Mutations in an antibody Fv directed at a RelE family toxin

The target was a type II toxin-antitoxin system RelE family toxin from Piscirickettsia.

Target sequence: MPTYELRFKKSAIKDLTKITKSLPKSKRRLLKEQIDSLSYNPQPENSKKLKGYDSLYRVNMDNYRVVYTIEKGCIYIIEVILVAHRGEVYKLLKQMKVT

Starting Fv, numbered sequentially along each chain: VH: EVQLVQSGAEVKKPGASVKVSCKASGYTFTRYFMYWVRQAPGQGLEWIGEINPRNGNTNFNEKFKSRATLTVDTSTSTAYLELSSLRSEDTAVYYCARSSRLDYWGQGTLVTVSS VL: DIQMTQSPSSLSASVGDRVTITCKASQNILMRLAWFQQKPGKAPKGLIYSASRLESGVPSRFSGSGSGTDFTLTISSLQPEDFATYYCQQYVQPEITFGQGTKVEIK

The two are predicted to dock like this:
Amino acid sequence: MPTYELRFKKSAIKDLTKITKSLPKSKRRLLKEQIDSLSYNPQPENSKKLKGYDSLYRVNMDNYRVVYTIEKGCIYIIEVILVAHRGEVYKLLKQMKVT
Amino acid sequence: EVQLVQSGAEVKKPGASVKVSCKASGYTFTRYFMYWVRQAPGQGLEWIGEINPRNGNTNFNEKFKSRATLTVDTSTSTAYLELSSLRSEDTAVYYCARSSRLDYWGQGTLVTVSS
Amino acid sequence: DIQMTQSPSSLSASVGDRVTITCKASQNILMRLAWFQQKPGKAPKGLIYSASRLESGVPSRFSGSGSGTDFTLTISSLQPEDFATYYCQQYVQPEITFGQGTKVEIK
């Protein structure tokens, strides 16, 4: 099975830094494992392509929504935010030149 | 079991080009990116670029982008680095290594550039 | 670019010593850090990835810890085959970068 190189935009690093400060150890490990799994399965069943964007996807992982792109055999993690802030994801994507 | 076997040492004049090969075995060649890294004598490690063997797509360190070419031949499970317009500061051991975390390394290829 | 700074640049130790090497990143790299061992005339060999996970076949006396910007490689009881130069490497972004190396020498 092909493997995708997993990479992180600065926005995702900022999100994950804030999240892991308050998240219990077991939840941090689970989130890391779920994000890492995208390298083997970039479009899991619960993933969705975001409307109005070319290679932009989202997937729910526990209480978080992970927004990512699939480009040139790479996966770029763009944002990791609470599911309740779904509207903010679309606002942030408009500010990023992602199509 | 995983092996990366590189071509032999090269001696070049300034302005010439060199092409280093890296033959992979013991794993599915197209499943992992190939990275290229070099080490000048007595110095640290420096990333040159990466190639996705599934589609041939590449990314380069800006320092090398104008002079480096990365290719693959999936039928022989072999990756290639070509570096053109060689200078004396290009004297180094050139390594191929598998994936972004560089879990397996080739044995290295010494390229000497002398005027 | 993300700069990786190792400490110390060299150290002398005896067989059986506990050895600690640190690596500091100029930016948060999460846990995407690897450690390598290099002996003279040889290619580097992977020891640890994801900051703390041992590569296959690596002895358990090697351990890694840290996240964010501060990372540590520990050799709990130094063996004769462990005298080498050690490098850390970040792989959070495509532009991978390395520490300058730490030479571990026999006392």

All structures and binding effects reported here were computed, not measured.

Trial 1. Carrying heavy F33D and light Q93Y, the binder was predicted to be much weaker than the starting design, which remained the reference. Heavy F33 in CDR-H1 had rested against target strand residues E5 and C74, while light Q93 in CDR-L3 only grazed target F8, K10 and I13. The variant could not be placed reliably. Aspartate may have been repelled by E5, but the two mutations were not separated.

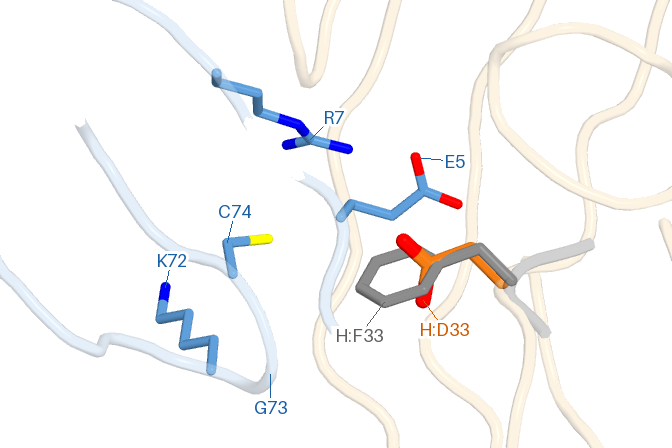
Heavy F33D overlaid on the earlier pose near target E5, R7 and C74, with the old side chain gray, the new one orange and target residues blue. In every panel, a dashed line is a polar contact in that particular model; some don't hold up in repeat predictions, and the text doesn't count them.

Trial 2. With light S52D, the modelled complex appeared more stable than the reference. The serine, in CDR-L2, had made no lasting contact, whereas aspartate formed a salt bridge with target R29. The gain probably came from offering a negative charge to a basic part of the target. This variant became the reference.

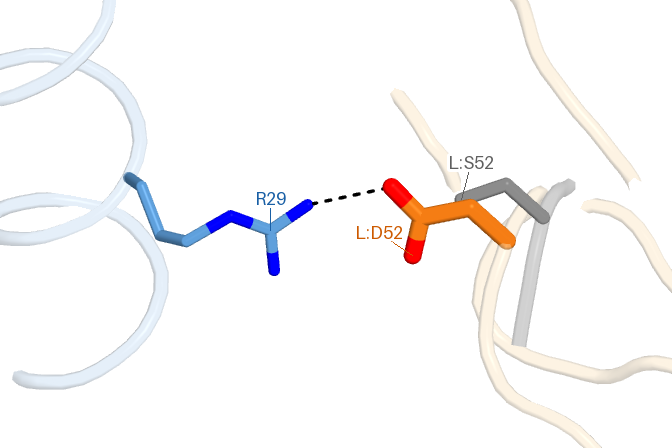
Light S52D with target R29.

Trial 3. For light R32K, the model expected binding to fall sharply. The CDR-L1 arginine had hydrogen-bonded to the backbone of target L6 and lain against L6 and F8. Lysine exchanged these contacts for a salt bridge with target D36. Positive charge alone was apparently insufficient, and the flat guanidinium group seemed better suited to the target strand. Arginine was retained.

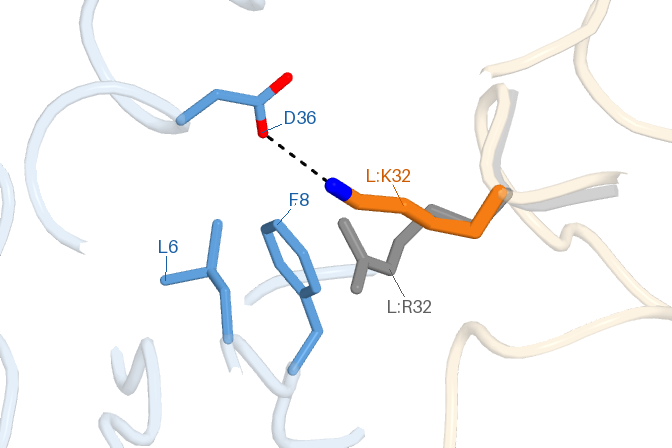
Light R32K with target L6, F8 and D36.

Trial 4. According to the structural model, heavy F33L left binding essentially unaffected. Phenylalanine had touched target E5, R7 and C74, and leucine kept only E5. The pose shifted, with heavy R31 leaving target M1 and P2 for Y76, and heavy R54 reaching target C74. Such new contacts may have compensated for the smaller side chain. The reference was unchanged.

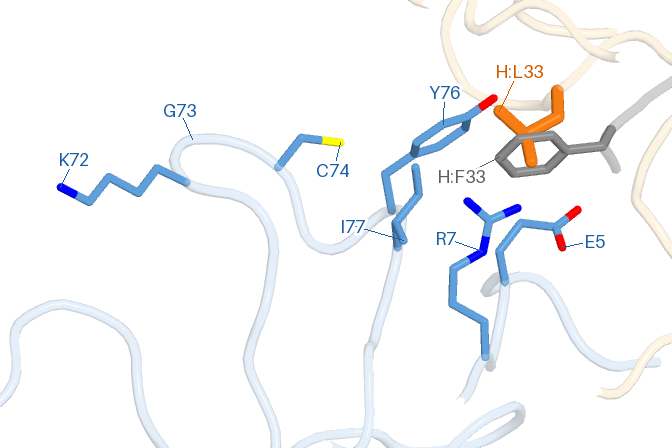
Heavy F33L with target E5, R7, C74 and Y76.

Trial 5. Carrying light L30K, the binder was probably far weaker than the reference. The CDR-L1 leucine had sat against target F8 and L16, a hydrophobic patch where a strand meets a helix. No dependable pose emerged with lysine, plausibly because burying a charge against these residues is costly. The mutation was discarded.

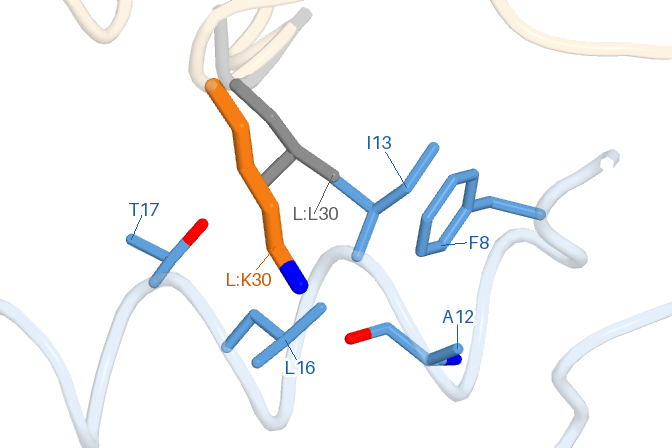
Light L30K overlaid on the earlier pose near target F8, I13 and L16.

Trial 6. With light Q93W, the predicted complex appeared much less stable than the reference. Glutamine had only brushed the target, while tryptophan lay against target R7, K9 and Y76. Heavy R31 meanwhile lost its hold on target M1 and P2, although new contacts formed at the same terminus. The bulky ring may have disturbed the fit, so its added contacts brought no net benefit. It was not kept.

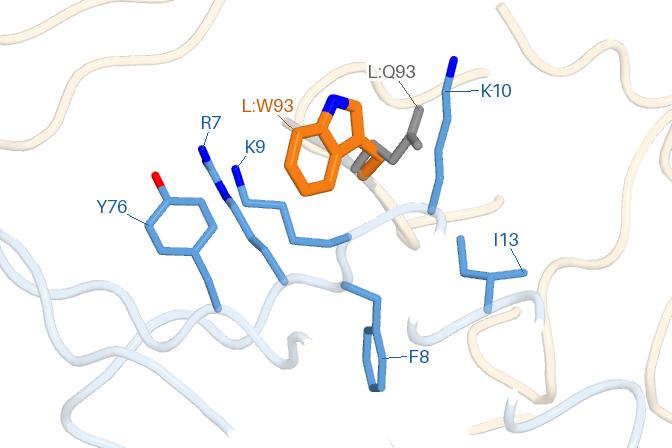
Light Q93W with target R7, F8, K9 and Y76.

Trial 7. For heavy R31Q, the model expected binding to hold. The CDR-H1 arginine had hydrogen-bonded to target T3 and the M1 backbone and leaned on M1 and P2. Glutamine kept only the backbone bond, while light S50 gained a hydrogen bond to target K32. Arginine's extra contacts with this terminal loop seemed dispensable, but the reference stood.

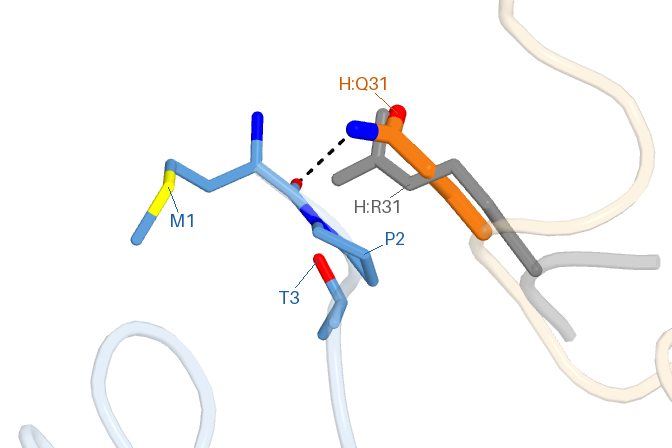
Heavy R31Q with target M1, P2 and T3.

Trial 8. According to the structural model, heavy F33Y decreased binding. Tyrosine retained phenylalanine's contact with target R7 but lost E5 and C74, and heavy N52 lost its hydrogen bond to the target K72 backbone. Since leucine had been tolerated, the site possibly accepted a smaller nonpolar group more readily than an added hydroxyl. Phenylalanine stayed.

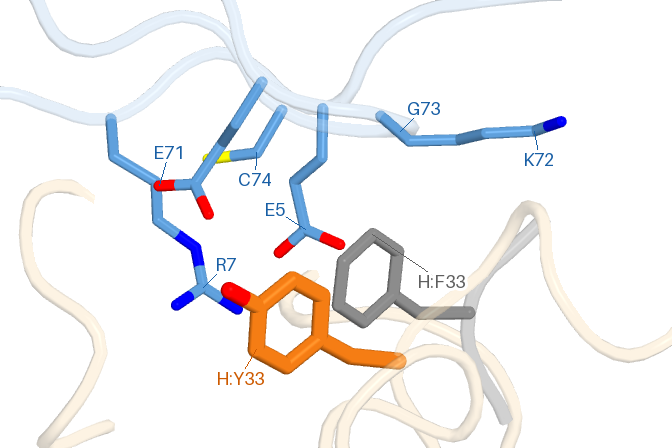
Heavy F33Y with target E5, R7, K72 and C74.

Trial 9. Carrying light I29V and light M31W, both in CDR-L1, the binder was predicted to be stronger than the reference. Position 29 made no persistent target contact with either residue. Methionine had reached only target K32, but tryptophan spread across target F8, L16, K32, I35 and D36 and hydrogen-bonded to D36. An indole can both cover nonpolar surface and donate such a bond. Light D52 also gained a salt bridge with target K32. The pair became the reference, with their separate contributions unresolved.

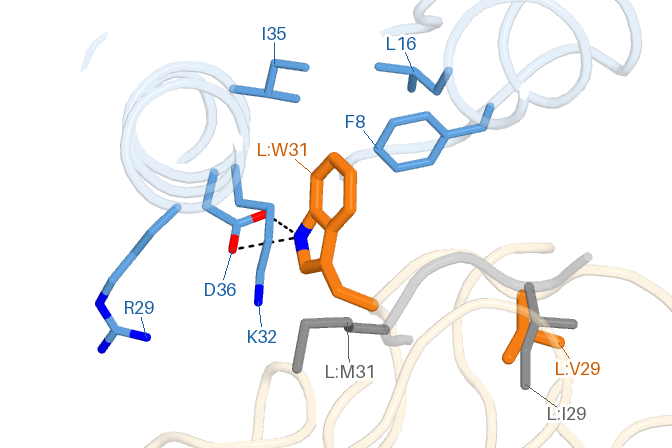
Light M31W and I29V with target F8, L16, K32, I35 and D36.

Trial 10. With heavy R54K, the modelled complex appeared as stable as the reference. The CDR-H2 arginine had touched target P2, whereas lysine found no regular partner, and heavy R31 released target M1. These contacts with the N-terminal loop again seemed to matter little. The mutation was not adopted.

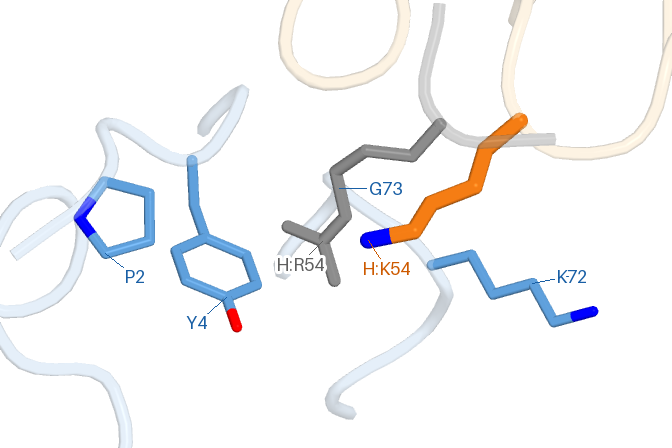
Heavy R54K with target P2, K72 and G73.

Trial 11. For heavy R54N, the model expected no real change in binding. Asparagine likewise gave up the contact with target P2, and heavy R31 lost target M1 and P2. Neither length nor positive charge appeared necessary at position 54. The reference was retained.

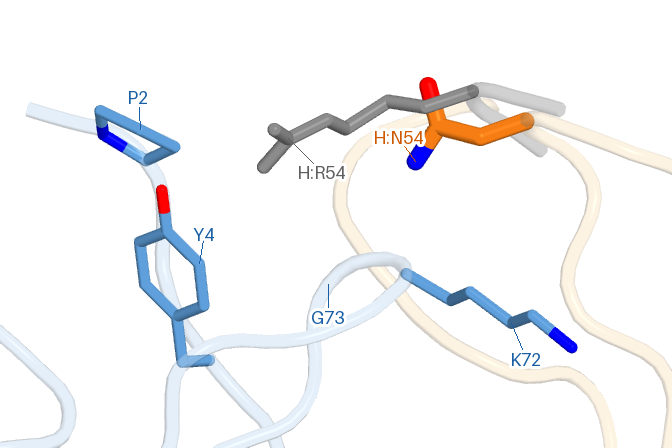
Heavy R54N with target P2, K72 and G73.

Trial 12. According to the structural model, heavy R54K together with light W31F reduced binding. Lysine again lost target P2. Phenylalanine touched only target K32, giving up tryptophan's broad coverage and its hydrogen bond to target D36. Because R54K alone had been neutral on the same reference, W31F was the likely cause, suggesting that a smaller aromatic ring was not enough. Neither mutation was kept.

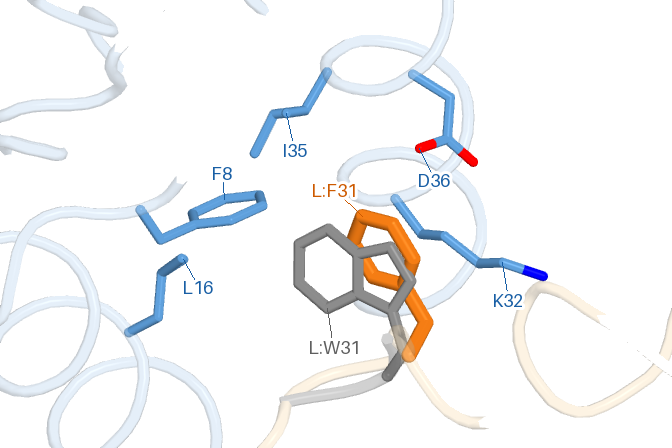
Light W31F with target F8, L16, K32, I35 and D36.

Trial 13. Carrying light P94T, the binder was probably stronger than the reference. The CDR-L3 proline had lain against target R7, and threonine preserved that contact while adding a hydrogen bond to it. A small polar side chain plausibly suited this arginine, which heavy Y35 and E50 also engaged. This variant became the reference.

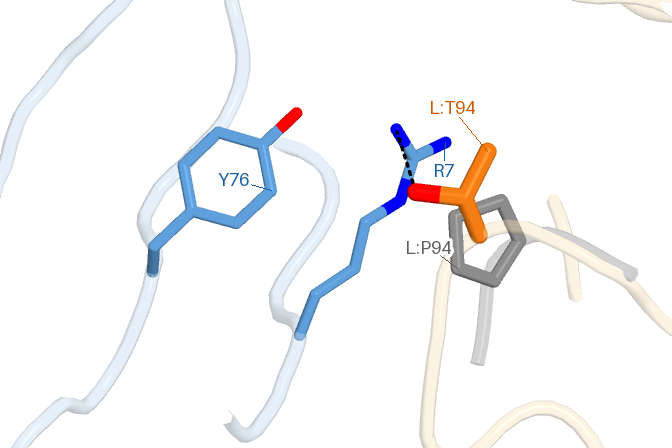
Light P94T with target R7 and Y76.

Trial 14. With heavy Y32F and light L30Y, the predicted complex appeared far less stable than the reference. Heavy position 32 kept its contact with target T3. Light Y30 still touched target I13 and L16 and hydrogen-bonded to the I13 backbone, but it lost leucine's contact with target F8. Light R53 also came near the like-charged target K32. Poorer filling of the hydrophobic patch was a plausible cause, although neither mutation was tested alone. Both were discarded.

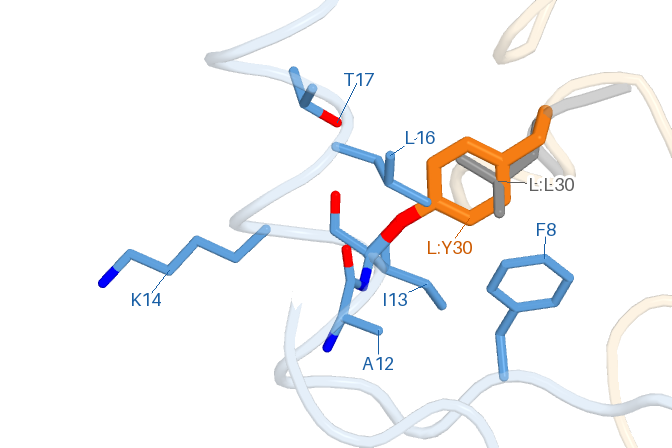
Light L30Y with target F8, I13 and L16.

Trial 15. For heavy F33Y combined with light W31M, the model expected binding to drop steeply. Tyrosine touched target E5 and R7 but lost G73 and C74, and methionine reduced tryptophan's footprint to target K32. Heavy R31 and Y32 also lost contacts with target T3. F33Y alone had been unfavorable on an earlier reference, and removing tryptophan probably compounded the loss. The reference stood.

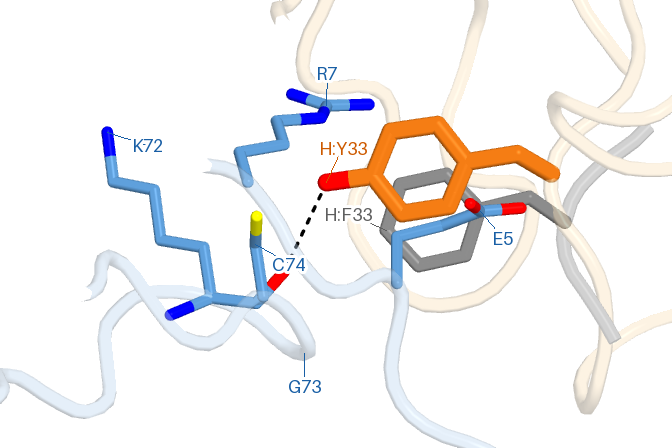
Heavy F33Y with target E5, R7, G73 and C74.

Trial 16. According to the structural model, light Q93V with light T94Q left binding about the same. In the reference, Q93 hydrogen-bonded to the target F8 backbone, whereas valine only skimmed target R7 and F8. Q94 stayed against target R7 without threonine's hydrogen bond. The contacts did not explain why losing these bonds cost so little. The pair was not carried forward.

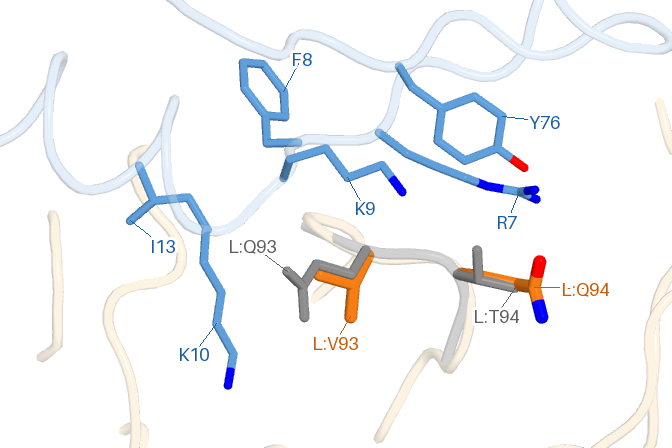
Light Q93V and T94Q with target R7, F8 and K10.

Trial 17. Carrying heavy N55H, the binder was predicted to be about as strong as the reference. The CDR-H2 asparagine had hardly reached target K72, whereas histidine rested against it. Heavy N57 gained a hydrogen bond to the K72 backbone, while heavy R31 lost one to target T3. More contact with this loop brought no evident advantage, and asparagine was kept.

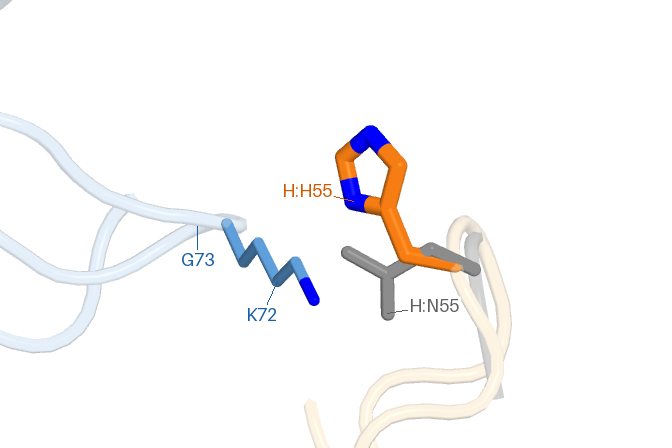
Heavy N55H with target K72 and G73.

The best design was that of trial 13, which carried light I29V, M31W, S52D and P94T on an unchanged heavy chain. Its interface was modelled with confidence, and its predicted binding was far better than that of the starting design.

Final sequence: VH: EVQLVQSGAEVKKPGASVKVSCKASGYTFTRYFMYWVRQAPGQGLEWIGEINPRNGNTNFNEKFKSRATLTVDTSTSTAYLELSSLRSEDTAVYYCARSSRLDYWGQGTLVTVSS VL: DIQMTQSPSSLSASVGDRVTITCKASQNVLWRLAWFQQKPGKAPKGLIYSADRLESGVPSRFSGSGSGTDFTLTISSLQPEDFATYYCQQYVQTEITFGQGTKVEIK

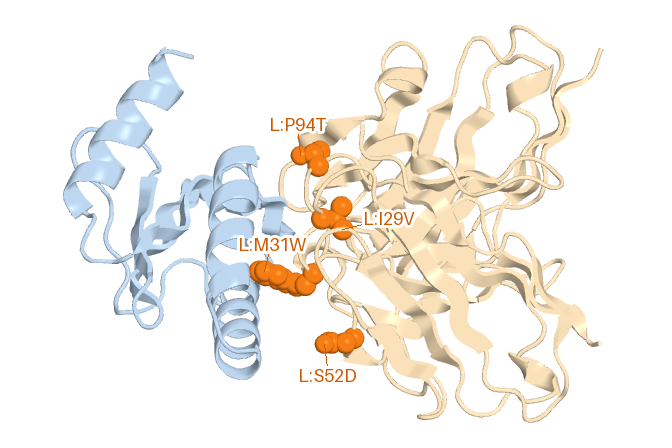
The final complex, with the target pale blue, the binder pale orange and side chains that differ from the start as orange spheres.

Overall, the predictions favored close nonpolar coverage of target F8, I13, L16 and I35, with leucine at light 30 and tryptophan at light 31, which also hydrogen-bonded to target D36. They favored arginine at light 32, spanning the target L6 backbone, F8 and D36, and an acidic residue at light 52 within reach of target R29 or K32. At target R7 they preferred threonine over proline at light 94, although its hydrogen bond did not appear indispensable. Heavy position 33 was best served by a nonpolar side chain, phenylalanine or leucine, against target E5. Heavy Y35 and E50 at target R7, heavy S100 at target E5 and light V92 at target F8 also formed part of the interface but were never varied.

The predictions argued against lysine at light 30 or 32, tryptophan at light 93 and tyrosine at heavy 33, and probably against anything smaller than tryptophan at light 31. Aspartate at heavy 33 and tyrosine at light 30 or 93 were suspect, having appeared only in unfavorable pairs. The substitutions tried at heavy 31, 54 and 55, facing the target's loops, made little predicted difference.